# Side-chain changes in a minibinder against thymidine kinase

The target is thymidine kinase from Bacillales.

Target sequence: MPTLKAKLVLNVGGMFASKSTALIAQGKRHLLAGHKVLFIKPDIDNRYSDEEIATHDGQKVLSTKISSDCLLNKAEHDSMLDADVILIDEVQFFDKSIVRLLKFLLGSGKVIYCSGLDMDYKGEPFDVTMYLMGIADEVNKLKAVCSDCGDDSYVTVKTSGSNNRVEIGSKDMYQPVCRSCYKKYQEVGQ

Starting binder sequence: GKEEEFRKYFKSDEEFEEFLEWLEERQGSDQPIEELEDSLIIYLMDMFFYDKYGESMEKLGRI

Structure prediction before any mutation:
Amino acid sequence: MPTLKAKLVLNVGGMFASKSTALIAQGKRHLLAGHKVLFIKPDIDNRYSDEEIATHDGQKVLSTKISSDCLLNKAEHDSMLDADVILIDEVQFFDKSIVRLLKFLLGSGKVIYCSGLDMDYKGEPFDVTMYLMGIADEVNKLKAVCSDCGDDSYVTVKTSGSNNRVEIGSKDMYQPVCRSCYKKYQEVGQ
Amino acid sequence: GKEEEFRKYFKSDEEFEEFLEWLEERQGSDQPIEELEDSLIIYLMDMFFYDKYGESMEKLGRI
Repeated sequence: MPTLKAKLVLNVGGMFASKSTALIAQGKRHLLAGHKVLFIKPDIDNRYSDEEIATHDGQKVLSTKISSDCLLNKAEHDSMLDADVILIDEVQFFDKSIVRLLKFLLGSGKVIYCSGLDMDYKGEPFDVTMYLMGIADEVNKLKAVCSDCGDDSYVTVKTSGSNNRVEIGSKDMYQPVCRSCYKKYQEVGQ
Repeated sequence: GKEEEFRKYFKSDEEFEEFLEWLEERQGSDQPIEELEDSLIIYLMDMFFYDKYGESMEKLGRI
């Protein structure tokens, strides 16, 4: 019988790049193969009591929230060791300890899929996501469609004011743009 | 027990007590170390050493 080999696969892109759709599809393929699958998302301060990973088109799966510092309790540890495949959404919200968690899980023989934002609205890479791109076995850089011209997007810009690098919840405040169209937002956004 | 088994990775009883206090502070006292799996204890110890010294257990020569 073939056994799974440990690996790390990373889906990155902007807010509208369908990263959660890709993550859910990866998990469902493993469920069809008879593997035990665990979906995870970070437990963040601006939390909604949503225990699901959801997509724009209404797909959703149950997920387990873990602390952004990745300090596992016994139940979390046991669940991760019981799983064959672990899928982690929104990795940019974890601190650098996510790297240590992933190395632990890979050393335990797990197949891991992650999804996360590559850049903030100013085009600055998230440090965690950059590091994960360097250590992953596979990186899928997903693209949305530029709202201004229809080309492949480069970055997701804000259309309204905020102090936060990423605001969770409202997509009305953001739009994907290609590199060419991004220039006008850079001059305004400084 | 497990306290005696894992104390050997620490340079002193004081450092080990610091680990236990650090763990209790961050996760509470719901689960004594004796009830945790060895792999979880090692993971948590590595997190402690990184938090305190900025280095893994391996780089600090503890394993």

Nothing here is measured: every structure and every effect on binding is a computed prediction.

## 1. Y43P

Y43, in the binder's third helix, hydrogen-bonds to the backbone of target C70 and lies against target L72, L101 and F104. In the Y43P mutant, predicted binding is far weaker than in the starting design, which remains the current lead.

The mutant cannot be placed reliably on the target. Proline removes the aromatic ring and its hydroxyl, and it also tends to break helices, so lost contacts and a distorted backbone may both contribute.

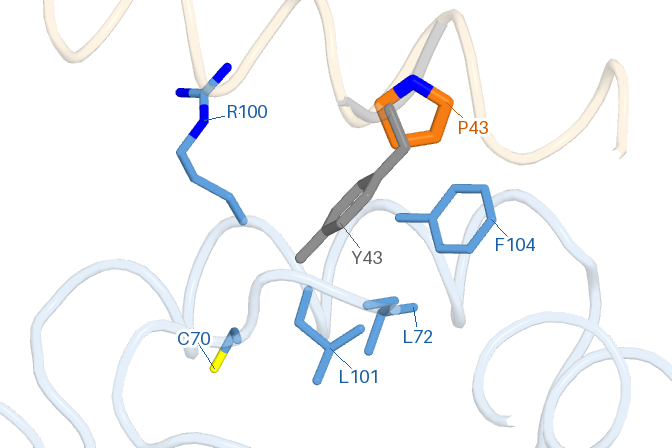
Y43P laid onto the earlier design's pose, with the old side chain in gray, the new one in orange, and target C70, L72, R100, L101 and F104 in blue. The close-ups each come from a single predicted structure, whose polar contacts are dashed; the text counts only contacts that most of the models share.

## 2. L44F

The next binder residue, L44, only grazes target L71 and L72. The L44F mutant looks like a large step backward in the predictions, and leucine stays.

No dependable bound arrangement emerges. The slight original contacts do not explain so large a loss, though the bulkier ring may crowd the interface or disturb the binder's own packing.

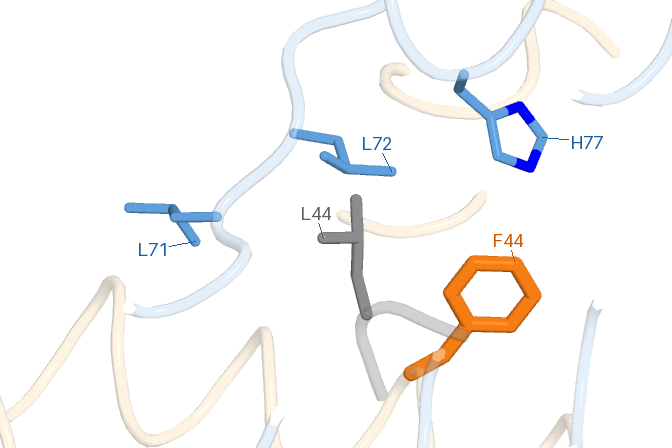
L44F with target L71, L72 and H77.

## 3. R26D

R26, in the binder's second helix, rests against target L71. R26D is worth a look because it is predicted to impair binding severely, and it is not kept.

The mutant's position on the target is uncertain. Arginine's long hydrocarbon stem can cover a leucine, whereas aspartate is probably too short and polar to do so. Its negative charge may also be unwelcome near target D69.

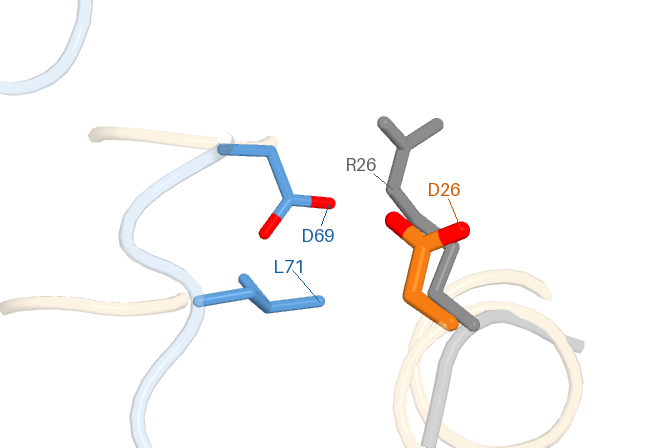
R26D laid onto the earlier design's pose, with target D69 and L71.

## 4. Q31E

Q31 lies in a binder loop and makes only glancing contact with target K74. Computed binding for Q31E is essentially unaltered, so the current lead stands.

The glutamate settles against target K74, and binder M47 gains contact with target C70. An acid beside a lysine might seem favorable, but no salt bridge appears, perhaps because water competes for both charges.

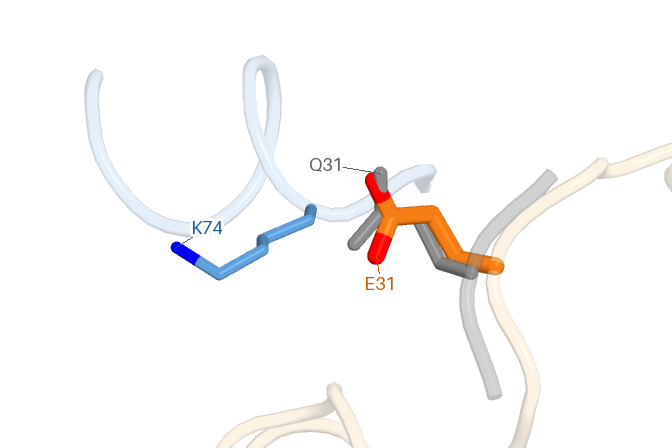
Q31E with target K74.

## 5. E35A

E35, also a binder loop residue, just brushes target K74. In the E35A mutant, modelled binding is about as strong as in the current lead, and the change is set aside.

Alanine keeps the same marginal contact, which suggests that the glutamate's charge contributes little to recognition.

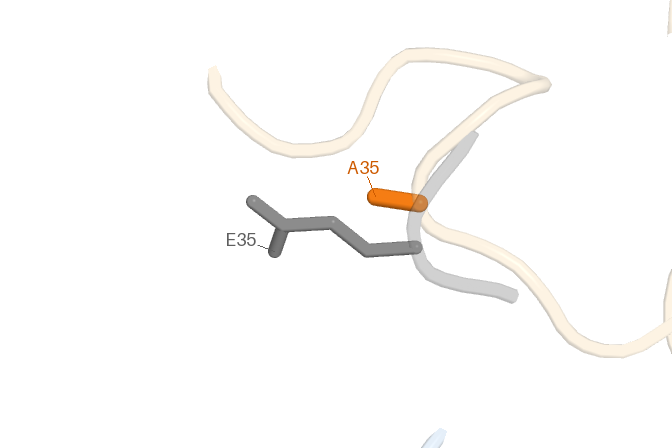
E35A, with no target residue close enough to be drawn.

## 6. D46E

D46, in the binder's third helix, forms a salt bridge with target R100. The D46E mutant looks like a wash in the predictions, and aspartate is retained.

Glutamate carries the same charge one methylene farther out and finds no persistent partner on the target. Since the bridge disappears at no clear cost, it is probably a minor part of the interface.

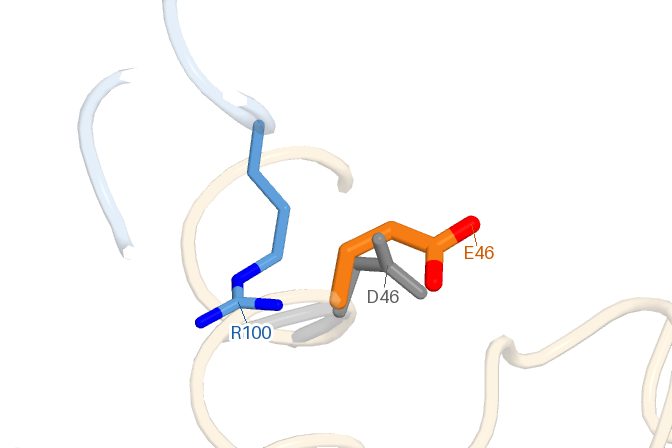
D46E with target R100.

## 7. Y43R

Binder Y43 sets its ring among target L72, L101 and F104 while hydrogen-bonding to the backbone of target C70. Y43R is predicted to impair binding greatly, and tyrosine stays.

No trustworthy complex results. Arginine suits a helix and can donate hydrogen bonds, so those abilities alone seem insufficient. The likely difficulty is a flexible, charged side chain where a ring met nonpolar surface.

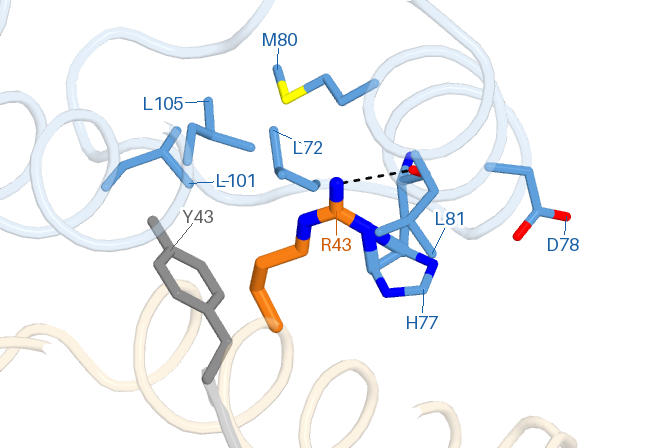
Y43R with target residues including L72, H77, D78, L81 and L101.

## 8. E35D

Binder E35 reaches from its loop only to the fringe of target K74. For E35D, computed binding is about the same, and the current lead is unchanged.

The shorter acid still only skims that lysine. With alanine and aspartate both tolerated, this position appears peripheral.

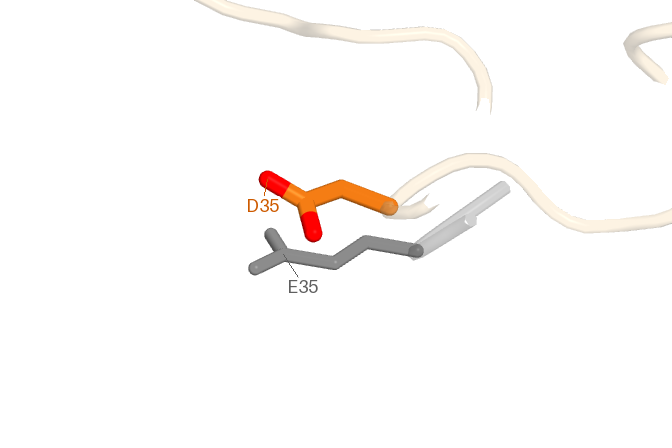
E35D, with no target residue near enough to be shown.

## 9. Y43D

Binder Y43 links the backbone of target C70 with the hydrophobic patch of target L72, L101 and F104. In the Y43D mutant, binding is expected to be far weaker than in the current lead, and the change is discarded.

The bound geometry is again unresolved. A short carboxylate would cover little of the patch and be costly to strip of water. Proline, arginine and aspartate differ widely yet all fare badly, which points to loss of the tyrosine as the common cause.

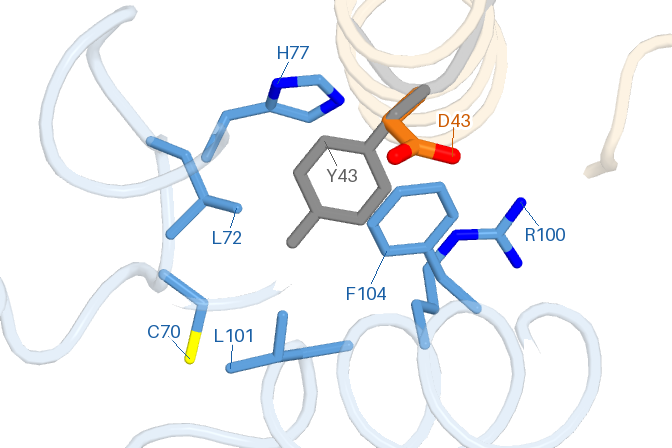
Y43D laid onto the earlier design's pose, with target residues including C70, L72, L101 and F104.

## 10. Q27S

Q27, in the binder's second helix, hydrogen-bonds to the backbone of target L71 and L72. As modelled, the Q27S mutant looks neither better nor worse, and it is not carried forward.

Serine loses the hydrogen bonding and scarcely reaches target L71. The glutamine's bonds may do little more than repay the cost of taking its amide out of water.

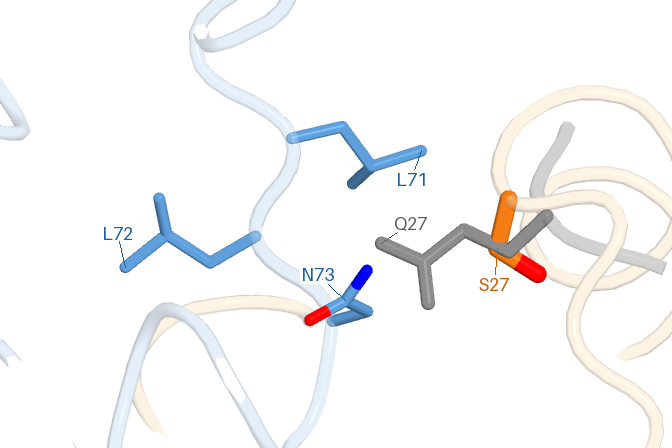
Q27S with target L71, L72 and N73.

## 11. S39G

S39, early in the binder's third helix, hydrogen-bonds to target H77. S39G deserves attention because it impairs predicted binding, and serine is kept.

The mutant has no well-defined placement on the target. Glycine removes the hydroxyl and makes the backbone more flexible, so either the missing bond or a frayed helix could be responsible.

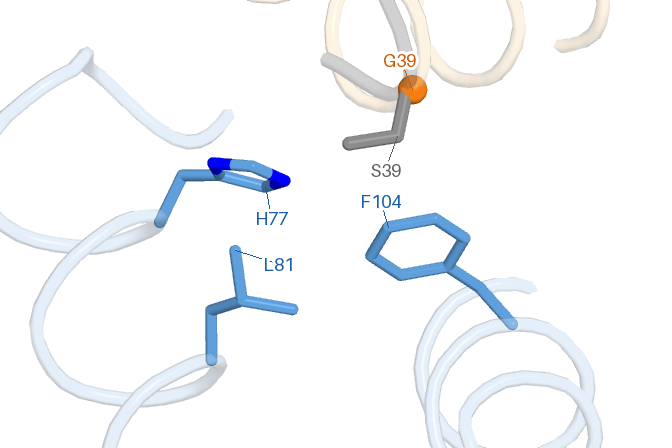
S39G with target H77, L81 and F104.

## 12. E37P

E37, in the binder loop before the third helix, lies against target H77, with its negative charge close to that of target D78. Computed binding for E37P is tighter, and this mutant becomes the current lead.

Proline touches both K74 and H77 of the target, and binder M47 gains contact with target C70. That last contact also arose with Q31E without benefit. Likelier explanations are relief of charge repulsion, the ring's packing and a stiffer loop, though this mutant cannot separate them.

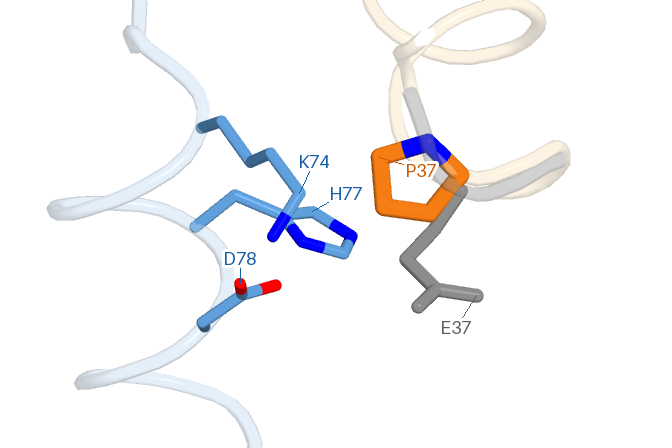
E37P with target K74, H77 and D78.

## 13. M47K

In the current lead, M47 of the third helix contacts target C70, L71, S97 and R100. In the M47K mutant, predicted binding is stronger, and the change is carried forward alongside E37P.

Lysine lies along target D69, C70 and L71 and hydrogen-bonds to the D69 backbone and to target S97, while the contact with R100 is lost. Its stem seems to stand in for methionine as its amino group finds polar partners. The negative charge of D69 may help as well.

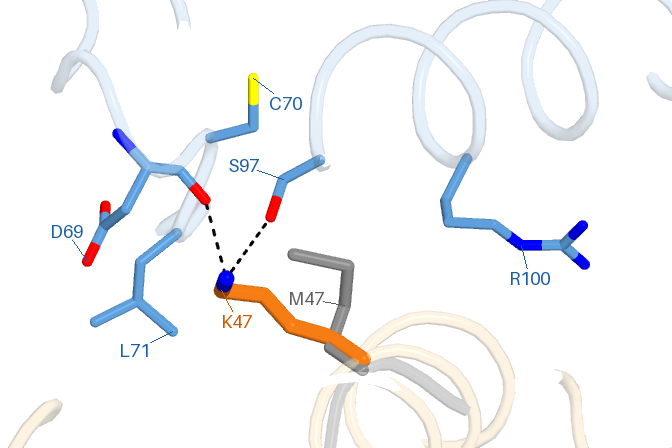
M47K with target D69, C70, L71, S97 and R100.

## 14. Q27L

In the current lead, Q27 of the second helix hydrogen-bonds to the backbone of target L72. The Q27L mutant looks like an improvement in predicted binding and becomes the current lead, retaining E37P and M47K.

Leucine gives up the hydrogen bond and nestles against target L71 and N73. Elsewhere, binder Q31 gains a hydrogen bond to the backbone of target K74, binder L40 meets target L72, and binder W22 loses contact with target L71. Since serine was neutral here, the benefit probably comes from added nonpolar packing and the accompanying adjustments, more than from removing the amide.

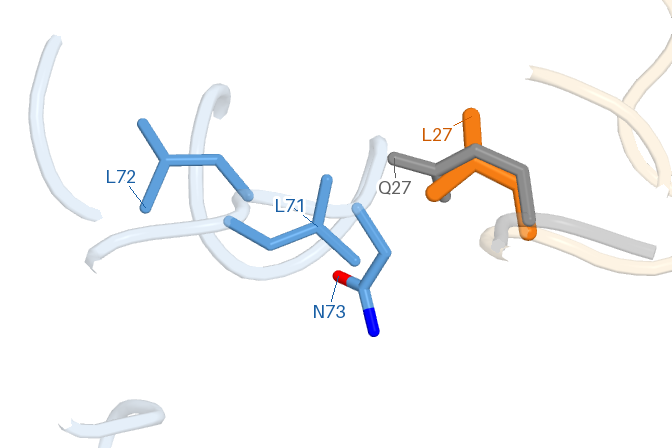
Q27L with target L71, L72 and N73.

## 15. Q31E

Binder loop residue Q31 now hydrogen-bonds to the backbone of target K74. In this new setting, Q31E hardly moves predicted binding, and glutamine stays.

Glutamate makes a hydrogen bond to the same backbone. Either side chain can offer an oxygen as acceptor, which may be why the added charge matters so little.

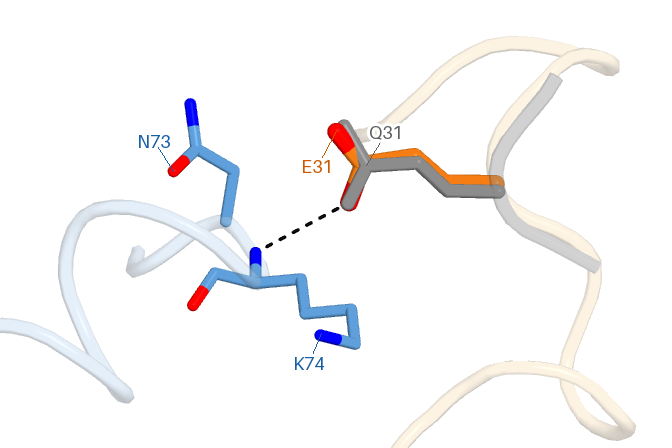
Q31E with target N73 and K74.

## What the target wants from a binder

The best design overall is Q27L/E37P/M47K, which is predicted to bind far better than the starting design and has a confidently modelled interface.

Final binder sequence: GKEEEFRKYFKSDEEFEEFLEWLEERLGSDQPIEELPDSLIIYLMDKFFYDKYGESMEKLGRI

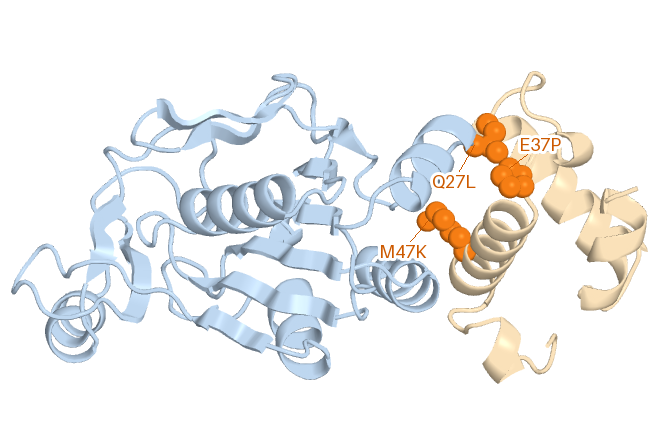
The whole final complex, with the target in pale blue, the binder in pale orange and the side chains of Q27L/E37P/M47K as orange spheres.

The predictions favor a tyrosine at binder position 43, covering target L72, L101 and F104 and hydrogen-bonding to the C70 backbone. Nearby, binder S39 and L40 engage target H77, although L40 is untested. Around target L71, they favor side chains with ample hydrocarbon: arginine at binder position 26, leucine at 27 and lysine at 47, the last also reaching the target's D69 backbone and S97. At binder position 37, close to target D78, proline is preferred to glutamate.

Binder positions 31, 35 and 46 appear indifferent to the changes tried, even when a salt bridge is lost. What the predictions advise against in the binder is proline or a charged residue in place of Y43, a bulky ring at 44, a short acid at 26 and glycine at 39.